Scientist: Which surface does this minibinder cover on the target, an OmpR/PhoB-type domain-containing protein from Sphingomonadales? These are the sequences.

Target: MPNQTCPHCGEQLVEDTKIAYGNIIVEDRGVLYFQGERLELPRVQHQIVEALIAARGRALTRSYLAEWLDGDVFDQSISVYVGRVRSTFREIDPDFDQIVSVRGFAAYKWEFKSGRGHRVTH

Starting binder: SREEYERKYEEYIKKIEKMSRRLKRLADLSDDGKKLEDIFKDNLKDMIEDLEDIIEEEDDEELKRDFESFEMAFDVPESAFEAEAREVERRLQ

The predicted pose of the binder on its target:
Amino acid sequence: MPNQTCPHCGEQLVEDTKIAYGNIIVEDRGVLYFQGERLELPRVQHQIVEALIAARGRALTRSYLAEWLDGDVFDQSISVYVGRVRSTFREIDPDFDQIVSVRGFAAYKWEFKSGRGHRVTH
Amino acid sequence: SREEYERKYEEYIKKIEKMSRRLKRLADLSDDGKKLEDIFKDNLKDMIEDLEDIIEEEDDEELKRDFESFEMAFDVPESAFEAEAREVERRLQ
Repeated sequence: MPNQTCPHCGEQLVEDTKIAYGNIIVEDRGVLYFQGERLELPRVQHQIVEALIAARGRALTRSYLAEWLDGDVFDQSISVYVGRVRSTFREIDPDFDQIVSVRGFAAYKWEFKSGRGHRVTH
Repeated sequence: SREEYERKYEEYIKKIEKMSRRLKRLADLSDDGKKLEDIFKDNLKDMIEDLEDIIEEEDDEELKRDFESFEMAFDVPESAFEAEAREVERRLQ
């Protein structure tokens, strides 16, 4: 594999294709890490997470996510796949809420919370 | 007309609330139901919030445009929910 180096400073870029944001690390082939725990997602779900994490908190429309998937799903199906992603993350953290809907379900963003303000209410 | 969209709003709210009650019931009965709830509950909440925002739009042309967009986006998640809920119910028999 060719060595990837920043052309300006010569610093070694990360050789693997990891994408990281908050407490998520996205790797290839359906693998990601959430709070240090390994999680495998089916291809479509993994690609949606990859897009949202690469956007680093920017909102992505259903149309953009469908295009990211190279037309493999219709944009009307995106909300169902997002729900499946949420369900999978909730197997690790039942309070997972980092995928945020914007204007109903027109767009989605990844919003990292540092763990402050735990929701322990009685 | 606005009155027509207000009637549709009430019909969608009732439909979504019925889906929510079915989901809660299934979640109480099985782990399959709990997984179904994890998949769909945020979608149902988002739908209600979207409709509440739409029906309060002051401009009738924006109301029409946004309501019709909601209707177009509602069919696939509703059909997916119906199919998956039926399968969970079948397994409970």

Colleague: The binder's second and third helices cover a helical stretch of the target, from Q76 to E91, and the neighbouring strand and loop from S101 to F105. Every structure and outcome here is computed, with nothing measured in a lab.

Scientist: Is predicted binding tighter or looser after A73->L?

Colleague: Much looser. A73, on the binder's third helix, rests against target F105, and the mutant has no reliable placement on the target. Leucine's branched, nonpolar shape may fit poorly there.

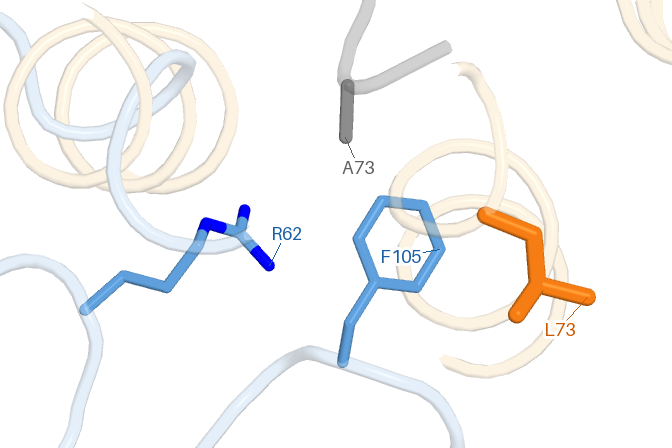
A73->L overlaid on the earlier pose near target R62 and F105, with the old side chain gray, the new one orange and target residues blue. The close-ups each come from a single predicted structure, whose polar contacts are dashed; a bond that most other predictions lack is treated as absent in the text.

Scientist: Does D42->W reduce the predicted affinity?

Colleague: Yes, sharply. D42, on the second helix, forms salt bridges with target R86 and R90. Tryptophan removes the negative charge and adds a bulky ring, which probably explains why no convincing complex emerges.

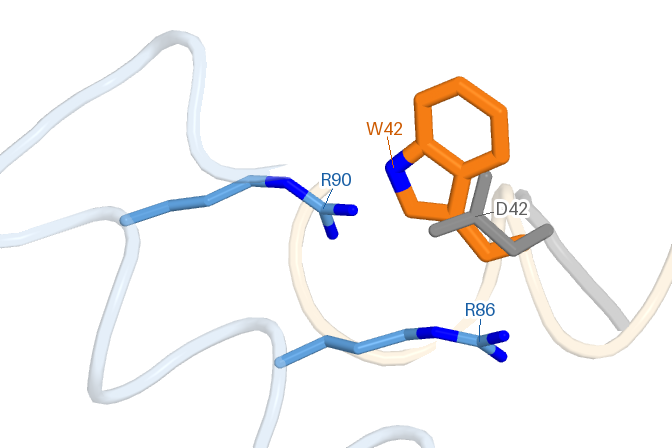
D42->W beside target R86 and R90.

Scientist: Could V76->T with A80->V cost the binder some of its modelled grip?

Colleague: Yes, a great deal. On the third helix, binder V76 lies against target Q76 and S77, and binder A80 against target V80. The mutant's pose is uncertain. Added polarity at 76 or bulk at 80 could spoil the fit, but their effects can't be separated.

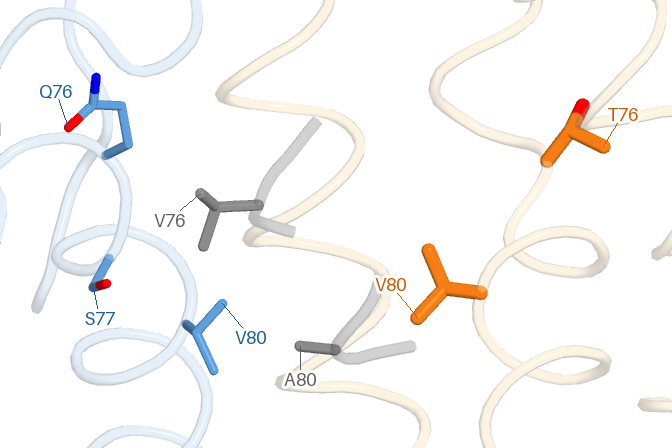
V76->T and A80->V overlaid on the earlier pose near target Q76, S77 and V80.

Scientist: Is the binder expected to bind better with M47->K?

Colleague: No, far worse. M47, on the second helix, touches target F105, and with lysine the binder finds no dependable position. A positive charge is plausibly unwelcome so near target R62.

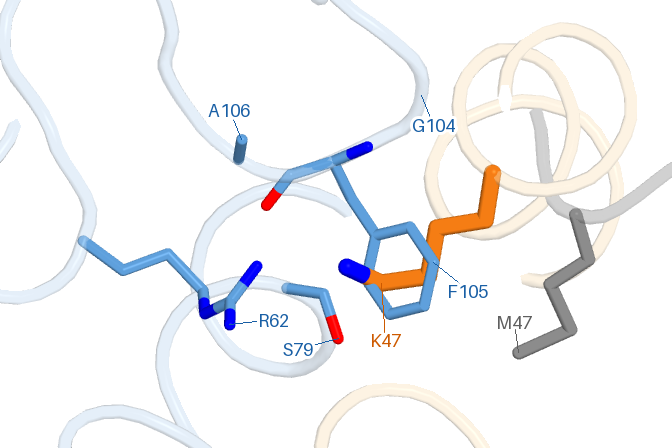
M47->K overlaid on the earlier pose near target R62, S79 and F105.

Scientist: Tighter or looser in the prediction after D46->S?

Colleague: Far looser, with no trustworthy pose. Binder D46 hydrogen-bonds to target S101 and sits against G104. Serine can hydrogen-bond too, but it is shorter and uncharged, perhaps a poor match with target R86 nearby.

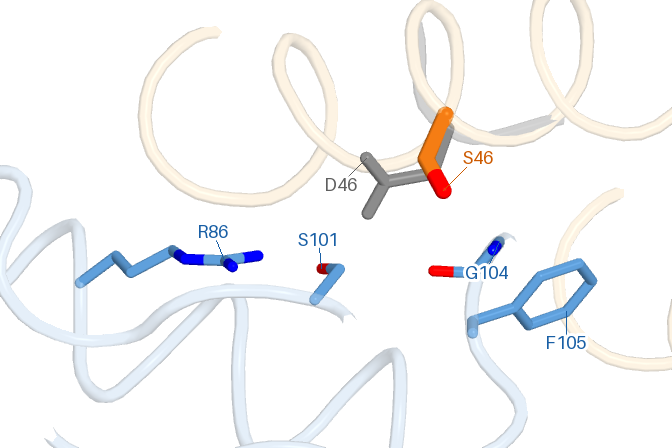
D46->S overlaid on the earlier pose near target R86, S101 and G104.

Scientist: Does K35->E lower the computed affinity?

Colleague: Yes, greatly. K35, on the second helix, makes a salt bridge with target E91. Glutamate presumably turns that attraction into repulsion, and the docking becomes unreliable.

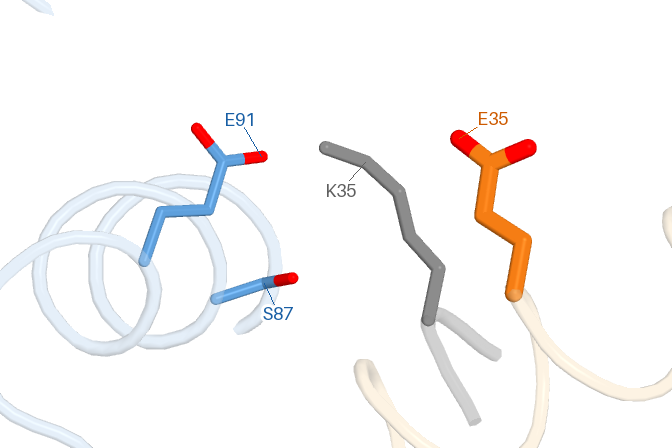
K35->E beside target S87 and E91.

Scientist: Could D38->T with I39->Y weaken the predicted grip?

Colleague: Yes, severely. Binder D38 leans on target S87, while I39 fits against G83 and R84. The mutant has no credible placement. Tyrosine may be too large for the spot beside that glycine, though threonine could also contribute. The starting binder remains the best design so far.

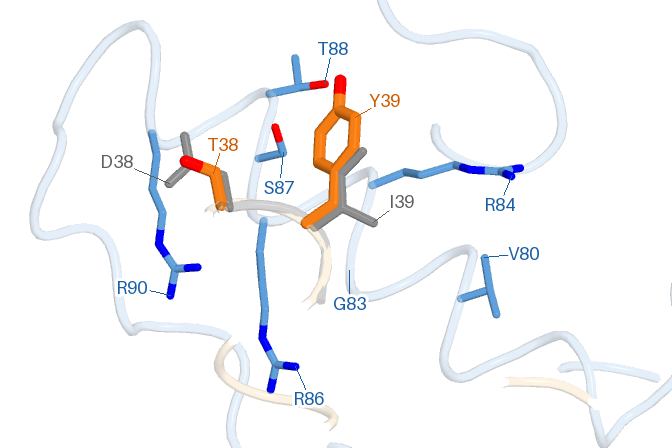
D38->T and I39->Y overlaid on the earlier pose near target G83, R84 and S87.

Scientist: Does the modelled binder bind better with D53->A?

Colleague: Yes, better, and this mutant becomes the best design so far. Neither residue at this second-helix position keeps a steady hold on the target, so contacts don't explain the gain. Alanine favors helices more than aspartate does, which might help.

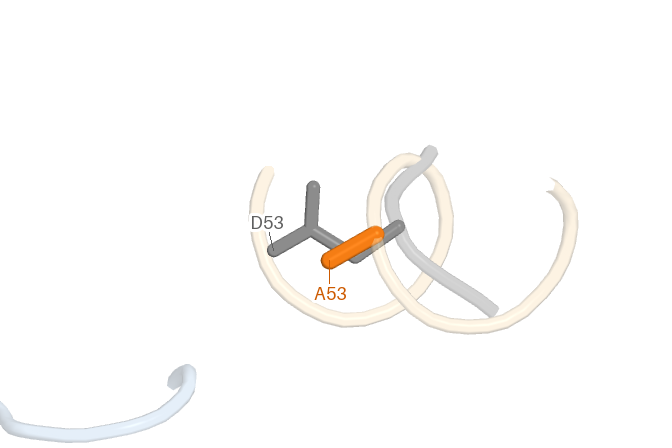
D53->A, with no target residue close enough to draw.

Scientist: On that background, is predicted binding tighter or looser after D46->E with A73->Q?

Colleague: Tighter, so both edits carry forward. E46 trades aspartate's contacts for a salt bridge with target R86 and packing against S101. Q73 leaves target F105, hydrogen-bonds to R62 and D75, and lies against Q76. Binder A53 now touches target R103, while binder M47 and F70 lose F105.

Longer polar side chains seem to reach new partners, although neither edit can take the credit alone. Glutamine's fit also suggests that size alone wasn't leucine's problem at 73.

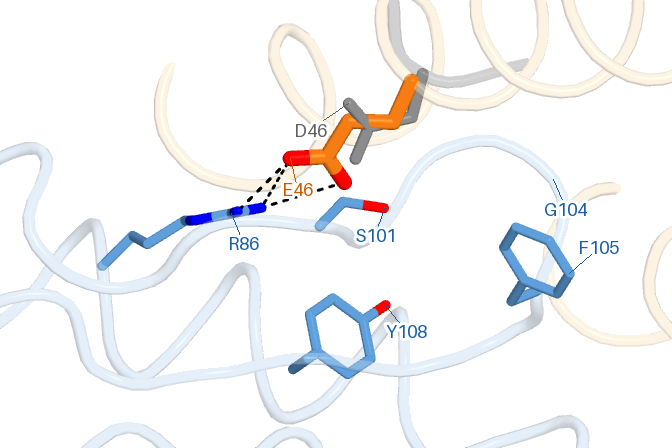
D46->E beside target R86, S101 and G104.

Scientist: Does D38->S reduce the expected affinity?

Colleague: No, it raises it. Serine keeps aspartate's packing against target S87 and adds a hydrogen bond to it, so a small hydroxyl side chain appears well suited here. This edit joins the best design so far.

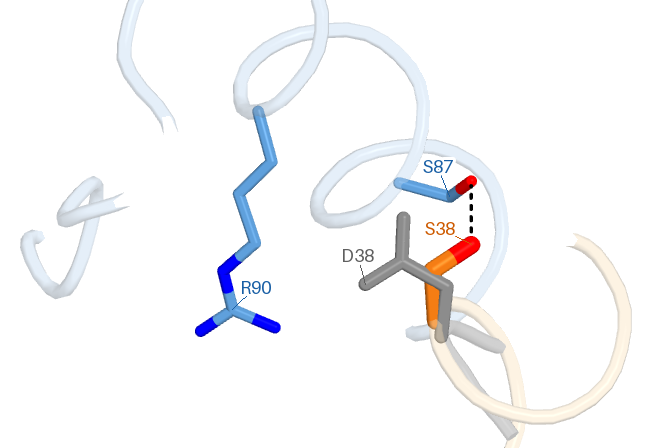
D38->S beside target S87 and R90.

Scientist: Could L44->F with K45->D loosen the modelled grip?

Colleague: No, it stays about as before, and the edits aren't kept. These second-helix positions have no lasting target contact before or after. Elsewhere, binder D50 gains a hydrogen bond to the backbone of target G104, and binder Q73 stops packing against Q76.

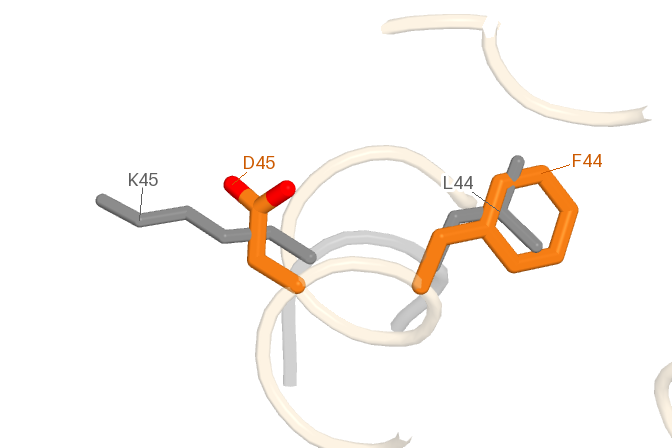
L44->F and K45->D, with no target residue close enough to draw.

Scientist: Is binding predicted to be better with D50->E?

Colleague: No, about the same. Binder D50 only grazes target R103 and G104, whereas the longer glutamate rests on F105 and hydrogen-bonds to its backbone. Binder E46 adds a hydrogen bond to S101 and contact with G104, and M47 regains F105. These extra contacts bring no clear benefit, so D50 stays.

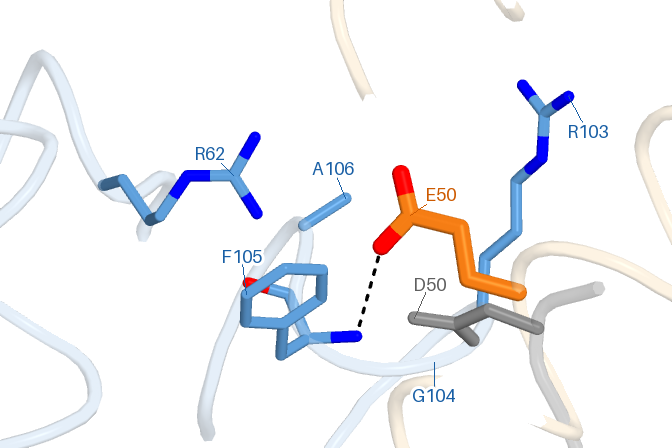
D50->E beside target R103, G104 and F105.

Scientist: Tighter or looser after E46->P, as computed?

Colleague: Much looser, and the pose is in doubt. Proline cannot make glutamate's salt bridge with target R86 or copy its reach toward S101. It also lacks a backbone amide hydrogen, so it may distort the binder's second helix.

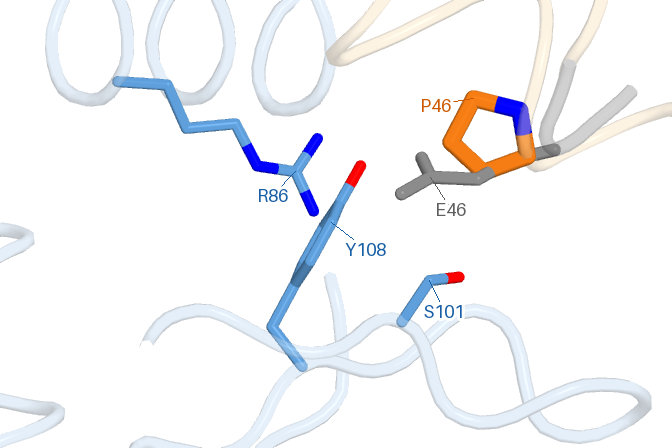
E46->P overlaid on the earlier pose near target R86, S101 and Y108.

Scientist: Does K18->A with N43->I reduce the predicted affinity?

Colleague: No, it leaves it roughly as is, and neither edit is adopted. Position 18, on the first helix, makes no steady target contact either way. I43 still packs against target S79 but gives up asparagine's hydrogen bond to that backbone. Meanwhile, binder E49 meets target R103, and D50 hydrogen-bonds to the G104 backbone. The lost bond seems dispensable or compensated.

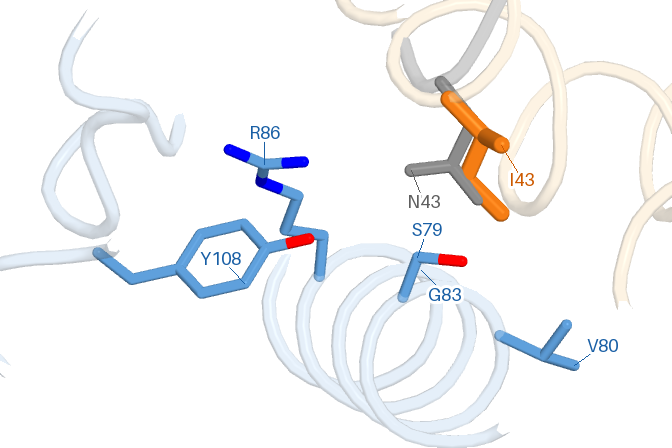
N43->I beside target S79, V80 and G83.

Scientist: Could I39->L with E46->Y cost some of the expected grip?

Colleague: Yes, it loosens greatly, and no reliable complex appears. Leucine reshapes the side chain facing target G83 and R84, while tyrosine removes the acid paired with R86. The lost charge would fit the results for serine and proline at 46, but leucine may share the blame.

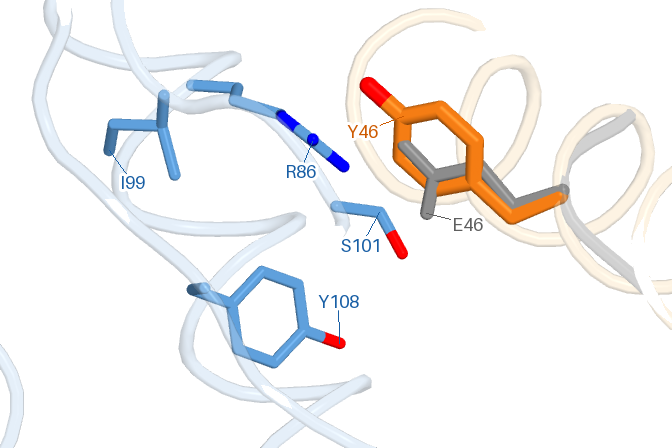
E46->Y overlaid on the earlier pose near target R86, S101 and Y108.

Scientist: Does the binder bind better in the prediction with E49->D?

Colleague: No, much the same, so E49 stays. Neither acid at this second-helix position holds a persistent target contact, which is probably why shortening it matters little.

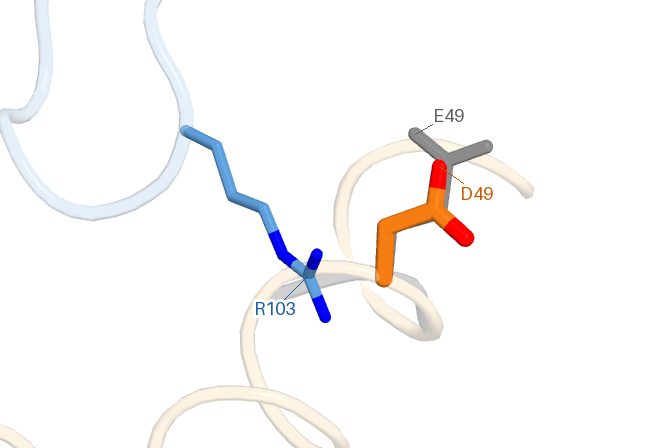
E49->D near target R103.

Scientist: Is modelled binding tighter or looser after N43->P?

Colleague: Far looser. Proline still touches target S79 but loses the hydrogen bond to its backbone. Binder S38 stops packing against S87, while D50 gains a salt bridge with target R62. The mutant with isoleucine lacks the same hydrogen bond at little cost, so helix distortion is the likelier cause.

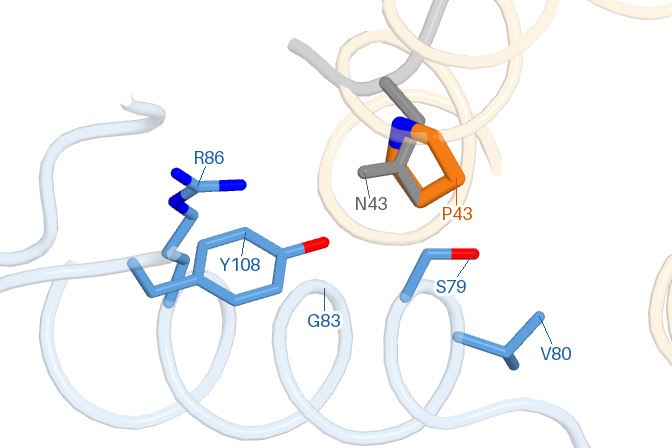
N43->P beside target S79, V80 and G83.

Scientist: Which design comes out best overall?

Colleague: The one carrying D38->S, D46->E, D53->A and A73->Q. It is predicted to bind far better than the starting binder, with a confidently modelled interface.

Final binder: SREEYERKYEEYIKKIEKMSRRLKRLADLSDDGKKLESIFKDNLKEMIEDLEAIIEEEDDEELKRDFESFEMQFDVPESAFEAEAREVERRLQ

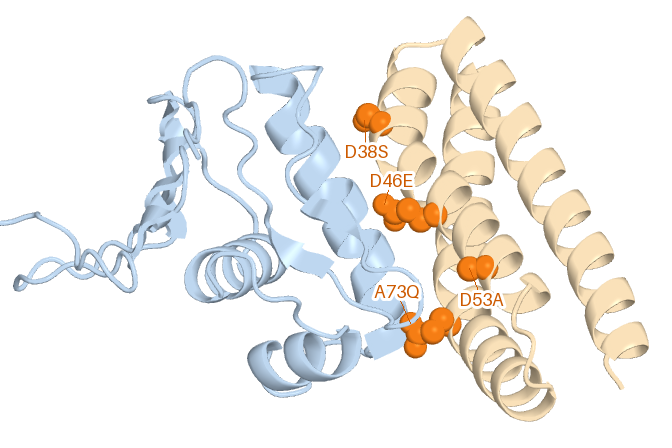
The final complex, with the target pale blue, the binder pale orange and side chains that differ from the start as orange spheres.

Scientist: What does this target want from a binder?

Colleague: The predictions favor matched charges along the binder's second helix: K35 for target E91, D42 for R86 and R90, and an acid at 46, where glutamate reaches R86. They also favor a small hydroxyl at 38 for target S87 and, alongside E46, glutamine at 73 for target R62.

Nonpolar packing completes the interface, with binder I39 against target G83 and R84, V76 against Q76 and S77, and F40 and A80 against V80. Binder E84 pairs with target R84. These contacts come from the modelled structure and aren't tested individually. Binder position 43 covers target S79 and appears to accept asparagine or isoleucine, while alanine is favored at 53 for reasons the contacts don't reveal.

The predictions argue against reversing the charge at 35, losing the acids at 42 or 46, and placing lysine at 47, leucine at 73 or proline at 43 or 46. Changes at 39, 76 and 80 call for caution, although they fare poorly only as parts of paired edits.